Client: How does a small protein grip a site that mixes charged side chains, histidines and exposed hydrophobic patches? My target is a phosphohistidine phosphatase from Polyangiaceae, and my design is an 81-residue minibinder.

Target: MHLYVMRHGPAEDRAASGRDADRRLTPEGRDRVERVAIELHRIRGGAPLSRVLASPLARARETAEIAAPRCGAPEVEVRDELSVDADLPLALVAALARGGADALLVGHQPNVEHLVRTLVDTSGRGSPGLVLRGFTTALIVALEPDPAPRAQDRWRVVRILDPRELA

Starting binder: GRYYPIDDDIFVYYDDEDNNMVYLVIRVPADGSPRSRRYNYKYRRVEENKPLRYGDLTILYEDGKVRYRYRGRSRVIDLPQ

Computed backbone of the complex, before any changes:
């Protein structure tokens, strides 16, 4: 099974409402998300994602709503655990792993970086690989459970889809 | 984004890709024990021109700078603009 952790796409600086939660993707942001989602589906060999879960903030929901149909996924699920001020969604990840779901999680920096780091390196001292590239908007980190017997609850990065490296 | 350390487990995170948002980031033991080998994170949005207090820390994001006082010391972080 694979877990995909995605940062929402580029968003406008200010929502019409004045509320941060209502900030929407820019037109360029929508295009970037679409390109990354098409690439994710291609590297999966056209296999549909089982679930797409997103933060309740508009920019994350919109990111997921663009990505889900491109990845053959069902309707987007909104999860408070993925919000900007939530604790890391470790219980959610564990449940997805037990269910065997190939899932996309759409969230925010710095939370998505810390989630990946915590899954890969339970010491909390970070992973040099993640630091080297940065977690730019619309980037996807692909993870799988570490098969090693002593790697209880440990994951490993198997691919990074960086929108800056796509066409 | 870029991290600026205040203390071993307290950071300012600056997000130049998402509306120049600033977060106070606190790394905590996952189970509340100082012997824990796992960490969790707490986040506080530092809104422009709204002072924030967190224990001994006071912090203000204003005019592209983050000013903070922590344990009797005042510092200024000049954010890239």
């Amino acid at each position: 099974m694979h877990l995909y952790v995605m940062r929402h796409g580029p968003a406008e600086d200010r929502a019409a409402s004045g509320r941060d939660a209502d900030r929407r993707l820019t037109p360029e942001g929508r295009d970037r998300v679409e390109r990354v989602a098409i690439e994710l589906h291609r590297i999966r060999g056209g296999a549909p994602l089982s679930r797409v879960l997103a933060s309740p903030l508009a920019r994350a929901r919109e990111t997921a709503e663009i990505a889900a149909p491109r990845c053959g996924a069902p309707e987007v699920e909104v999860r408070d655990e993925l919000s900007v001020d939530a604790d890391l969604p470790l219980a959610l990840v564990a449940a997805l792993a037990r269910g065997g779901a190939d899932a996309l999680l759409v969230g925010h920096q710095p939370n998505v970086e810390h989630l990946v780091r915590t899954l890969v390196d339970t010491s909390g001292r970070g992973s040099p690989g993640l630091v080297l590239r940065g977690f730019t908007t619309a980037l996807i980190v692909a993870l799988e459970p570490d098969p090693a017997p002593r790697a209880q609850d440990r994951w490993r990065v198997v691919r990074i889809l960086d929108p800056r490296e796509l066409a | 984004g870029r991290y600026y350390p205040i203390d071993d487990d307290i950071f300012v995170y600056y997000d130049d890709e998402d509306n120049n948002m600033v977060y106070l980031v606190i790394r905590v033991p996952a189970d509340g024990s100082p012997r824990s080998r796992r960490y969790n994170y707490k986040y506080r949005r530092v809104e422009e021109n709204k002072p924030l207090r967190y224990g001994d820390l006071t912090i203000l994001y204003e005019d592209g700078k983050v000013r903070y006082r922590y344990r009797g010391r005042s510092r200024v972080i000049d954010l890239p603009q």

Consultant: Covering polar groups strips away their water, so a binder has to offer them new partners while also fitting the nonpolar surface. The structures and binding effects we discuss are computed, presumably reasonable guesses rather than measurements. Each round is compared with the parent, the best design so far.

Client: The first change is D15Y, on the binder's second strand. What happens?

Consultant: It is expected to be a much weaker binder. Binder D15 forms a salt bridge with target R7, and with tyrosine there the binder cannot be placed reliably. Losing the charge, adding a bulky ring or both could be responsible.

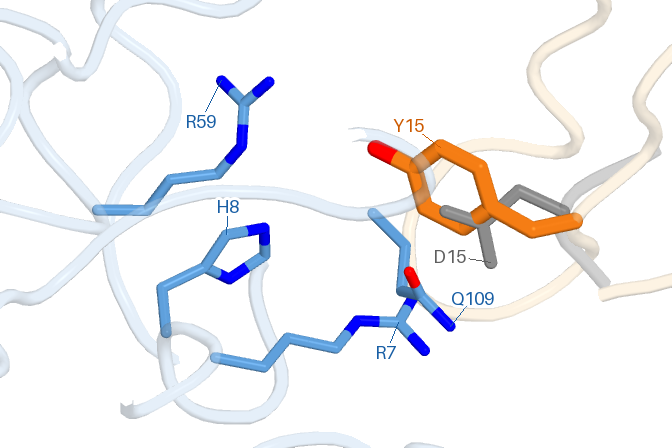
D15Y is overlaid on the parent's pose near target R7, H8, R59 and Q109, with the old side chain gray, the new one orange and target residues blue. In every panel, a dashed line is a polar contact in that particular model; the discussion ignores those that don't recur across predictions.

Client: What about D15M+E17Q, which also alters the loop after that strand?

Consultant: A much weaker binder is expected, with no dependable pose. In the parent, both acids pair with target R7, and binder E17 also hydrogen-bonds to target T136. The neutral replacements probably leave that arginine poorly matched, though their effects cannot be separated.

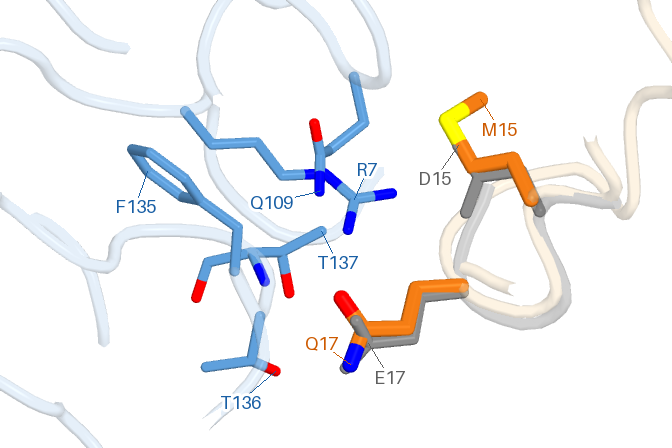
D15M+E17Q is laid onto the parent's pose beside target R7, Q109 and T136.

Client: And E17M+D18L, both in that loop?

Consultant: This too is expected to bind much more weakly. Binder D18 normally forms salt bridges with target R23 and R59 and a hydrogen bond with target H8. Hydrophobic side chains can reproduce neither these interactions nor the polar ones of E17, which may be why the variant's placement is uncertain.

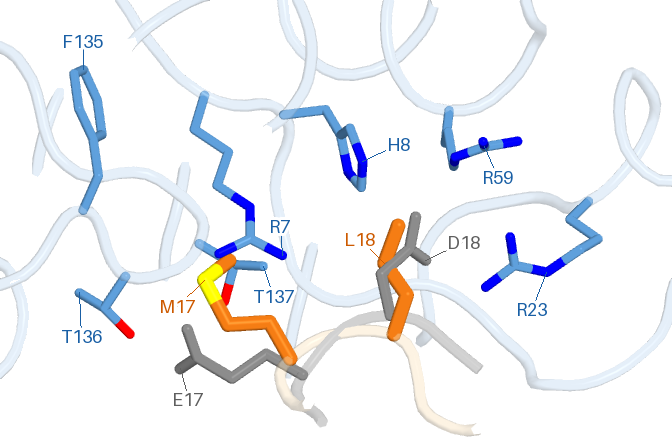
E17M+D18L is superimposed on the parent's pose with target R7, H8, R23, R59 and T136.

Client: What does Y41A do on the fourth strand?

Consultant: It gives what is expected to be a far weaker binder. The tyrosine rests against target L88 and H114, while the alanine variant has no trustworthy docking arrangement. A methyl group is presumably too small to cover that surface.

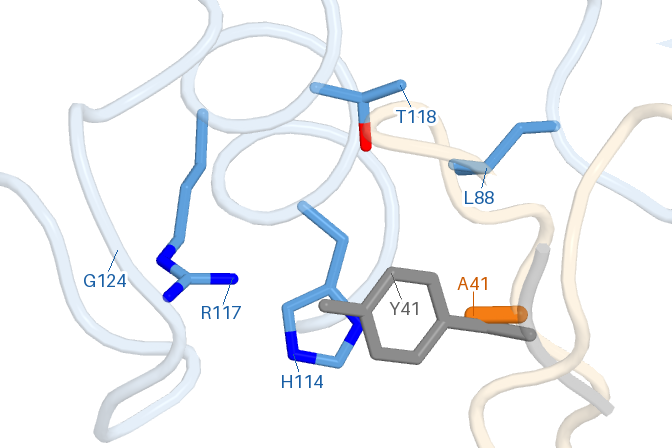
Y41A is shown with target L88, H114, R117 and T118.

Client: How about N19L+M21F, in the acidic loop and on the third strand?

Consultant: Expect a weaker binder. Leucine still lies against target D13 and R23, but cannot make the asparagine's hydrogen bond to the D13 backbone. Binder position 21 only grazes the target with either side chain. The lost bond is a plausible cause, even though binder E17 gains one to target T137, but neither change is tested alone.

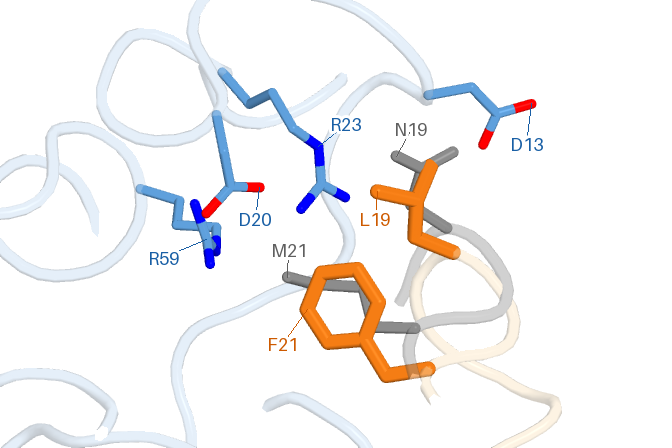
N19L+M21F appears beside target D13, D20, R23 and R59.

Client: What comes of Y43L, on the fourth strand?

Consultant: The variant is expected to be a weaker binder. Leucine keeps the tyrosine's packing against target P110 and N111, but loses both packing and a hydrogen bond with target H114. This suggests that a purely nonpolar side chain suits this partly polar spot less well.

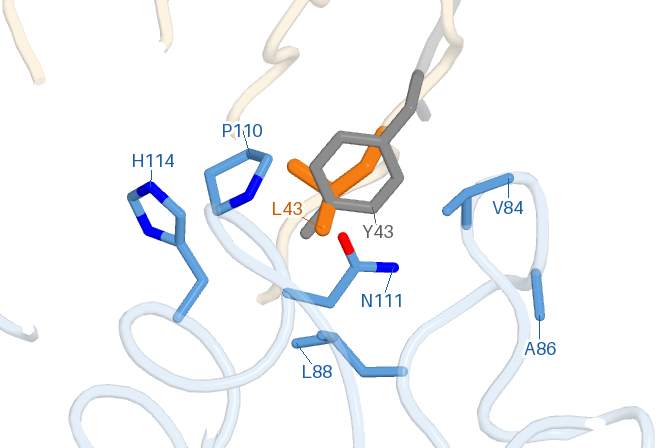
Y43L is shown among target L88, P110, N111 and H114.

Client: And R37Q, in the loop before that strand?

Consultant: Predicted binding is about the same, so the parent stays. Arginine brushes target T122 and S123, and glutamine brushes D121 and T122. The positive charge seems to matter little at this fringe.

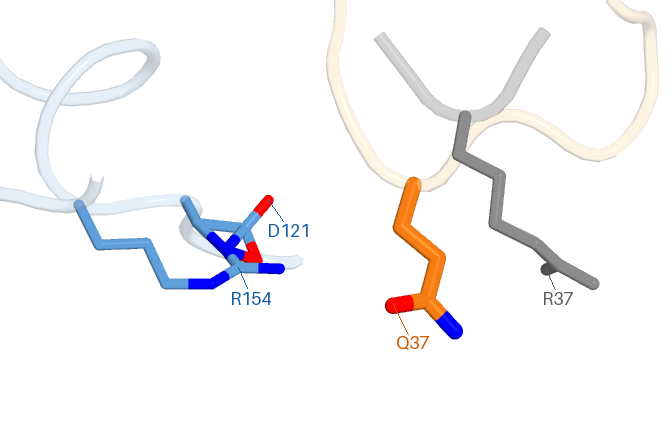
R37Q is drawn with target D121 and R154.

Client: What about E17D+Y39V, in the acidic loop and on the fourth strand?

Consultant: Together they are expected to make a weaker binder. The shorter acid keeps the salt bridge to target R7 and the hydrogen bond to T136, and trades packing on T136 for a bond to the T137 backbone. Valine touches target G124, where tyrosine touches S123. Either smaller side chain might fit less well, but the contacts give no clear explanation.

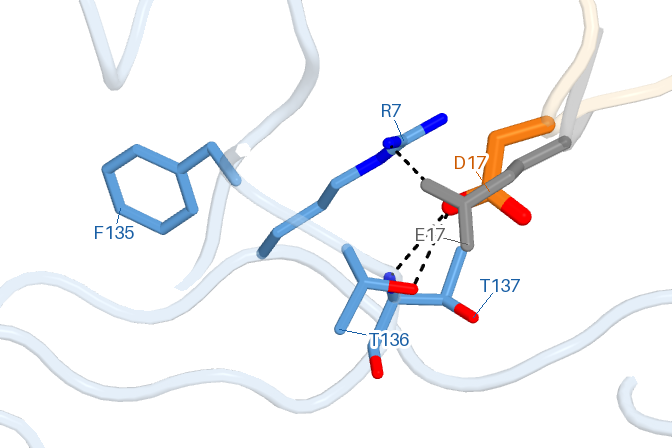
E17D is shown near target R7, F135, T136 and T137.

Client: How does A30L fare, in the loop after the third strand?

Consultant: It is expected to be a stronger binder and becomes the parent. Alanine has no lasting contact, whereas leucine reaches target L90, plausibly burying some hydrophobic surface. Binder R38 also comes to lie against target R154, although their like charges are not an obvious help.

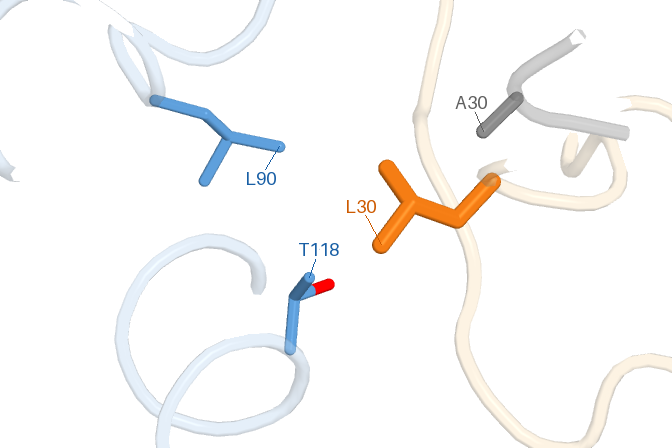
A30L is pictured with target L90 and T118.

Client: On that parent, what does N40T+Y43S do to the fourth strand?

Consultant: A stronger binder is expected, and both changes are carried forward. Binder position 40 leaves target L88 to pack against and hydrogen-bond with T118. Serine gives up the tyrosine's contacts with target P110 and H114 and forms a hydrogen bond to N111.

The strand appears to settle differently. Binder Y41 moves off target L88 and gains packing and a hydrogen bond with R117. Meanwhile, binder L30 loses target L90, and the backbone of binder Y39 loses its bond to target T118. The small hydroxyl side chains may permit a better overall fit, but this round cannot apportion the credit.

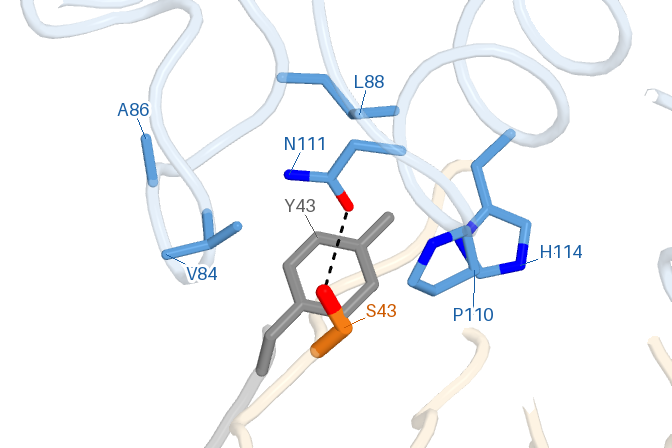
Y43S is shown with target L88, P110, N111 and H114.

Client: What follows from P5I+R37T, on the first strand and in the loop before the fourth?

Consultant: Binding is expected to be essentially unchanged, and neither change is kept. Binder position 5 has no persistent target contact either way, and threonine loses only the arginine's glancing approach to target D121 and S123. Both positions seem peripheral.

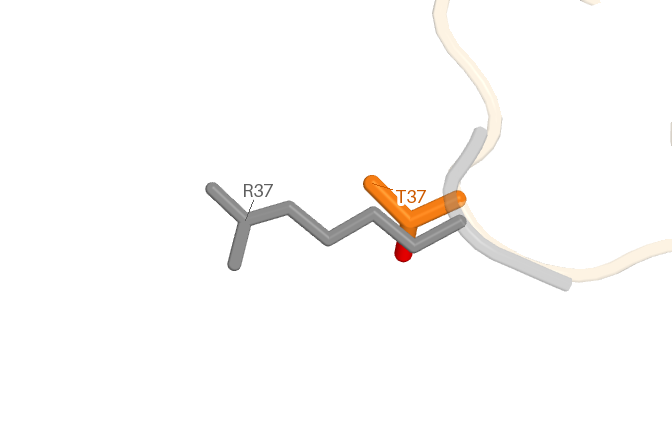
R37T is shown with no target residue near enough to draw.

Client: And Y13M, on the second strand?

Consultant: That is expected to be a weaker binder. Methionine preserves packing against target Q109 and P110 but lacks the tyrosine's hydrogen bond to Q109. Elsewhere, binder N19 loses its packing with target R23, and binder Y41 its bond to target R117. The tyrosine may therefore help position more than its own patch.

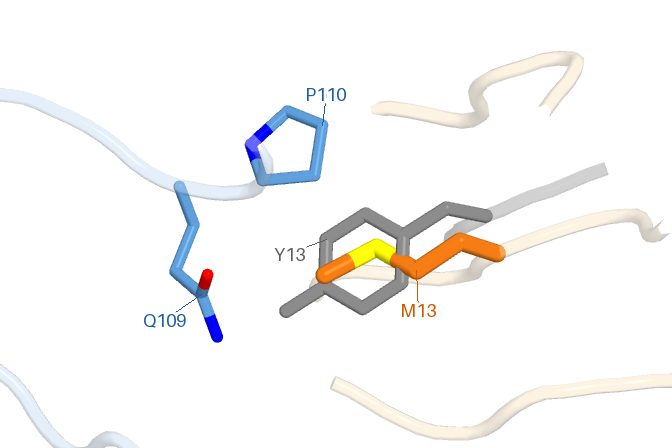
Y13M appears next to target Q109 and P110.

Client: What about Y3I+D15E, on the first and second strands?

Consultant: The expectation is a much weaker binder. Binder Y3 hydrogen-bonds to target E113 and H114 and lies against P128 and G129, while isoleucine retains only the P128 contact. Glutamate keeps the salt bridge to target R7 and adds packing there. The lost tyrosine bonds look the likelier cause, though the longer acid could contribute.

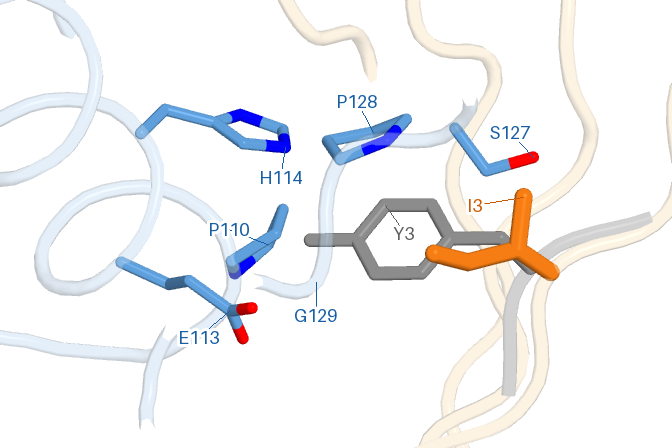
Y3I is drawn with target E113, H114, P128 and G129.

Client: How does E17P fare in the acidic loop?

Consultant: It is expected to bind far more weakly. Proline makes no stable contact, so the glutamate's links to target R7 and T136 disappear. Neighboring binder D18 also loses its salt bridges to target R23 and R59, although binder N19 gains a hydrogen bond to R23. Proline restricts the backbone, so it probably reshapes the loop as well as removing a charge.

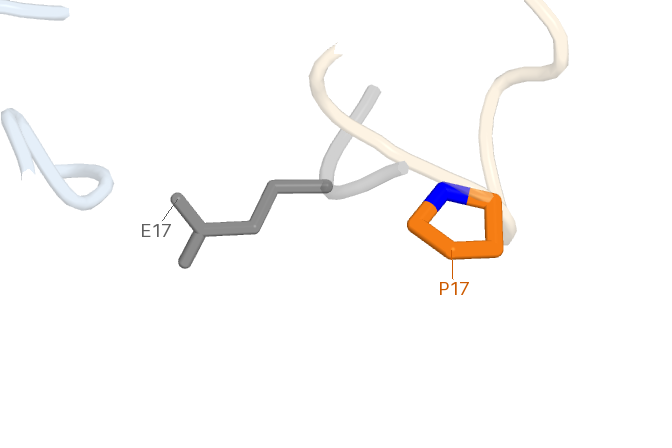
E17P is shown with the parent laid onto the new pose and no target residue close enough to draw.

Client: What if S43Y restores the fourth strand's original tyrosine?

Consultant: A weaker binder is expected. Tyrosine replaces the serine's hydrogen bond to target N111 with one to H114, and packs against L88, P110, N111 and H114. The backbone of binder Y39 regains its bond to target T118, but binder T40 loses its hold on T118 and binder Y41 its bond to target R117.

This isolates serine as the preferred residue when T40 is present. The ring touches more of the target locally, yet seems to obstruct its neighbors' arrangement.

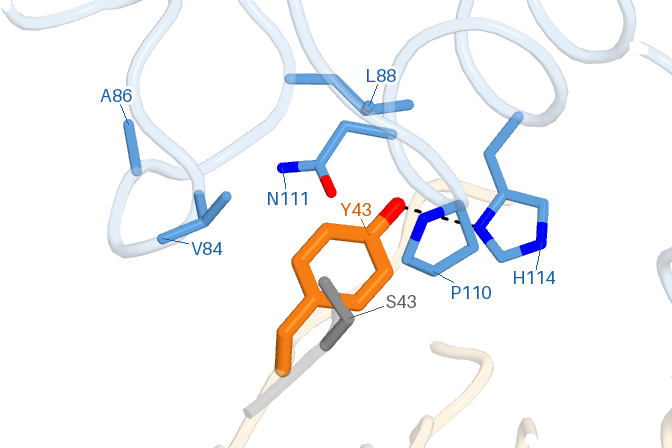
S43Y is pictured among target L88, P110, N111 and H114.

Client: Which design comes out best overall?

Consultant: The one carrying A30L+N40T+Y43S. It is expected to be a much stronger binder than the starting design, and its interface is predicted with confidence.

Final binder: GRYYPIDDDIFVYYDDEDNNMVYLVIRVPLDGSPRSRRYTYKSRRVEENKPLRYGDLTILYEDGKVRYRYRGRSRVIDLPQ

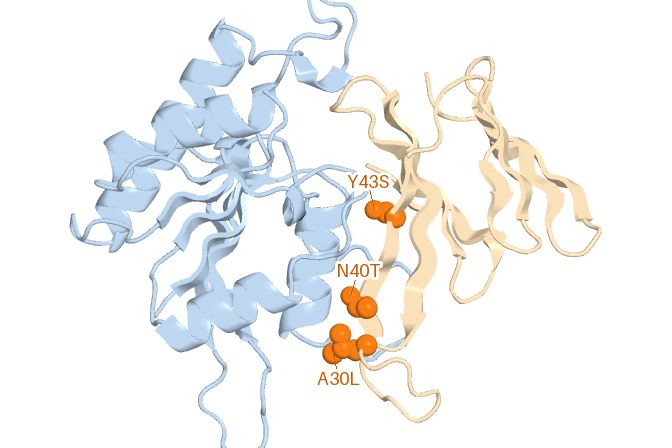
The whole final complex is shown with the target pale blue, the binder pale orange and side chains that differ from the start as orange spheres.

Client: So what does this target want from a binder?

Consultant: The predictions favor acids at binder positions 15, 17 and 18, facing target R7, R23 and R59, with N19 bonding to the target backbone nearby. They also favor tyrosines that combine packing with hydrogen bonding: binder Y3 at target E113, H114 and P128, Y13 at Q109 and P110, and Y41 at H114 and R117. The evidence for positions 3, 18 and 19 comes only from paired changes.

Small hydroxyl side chains are favored together at binder positions 40 and 43, reaching target T118 and N111. Leucine at binder position 30 helps when introduced, though its contact with target L90 does not persist, and binder positions 5 and 37 appear tolerant.

The predictions argue against neutralizing the acidic cluster, putting proline in its loop, cutting Y41 down to alanine, or exchanging hydrogen-bonding side chains at the interface for purely hydrophobic ones.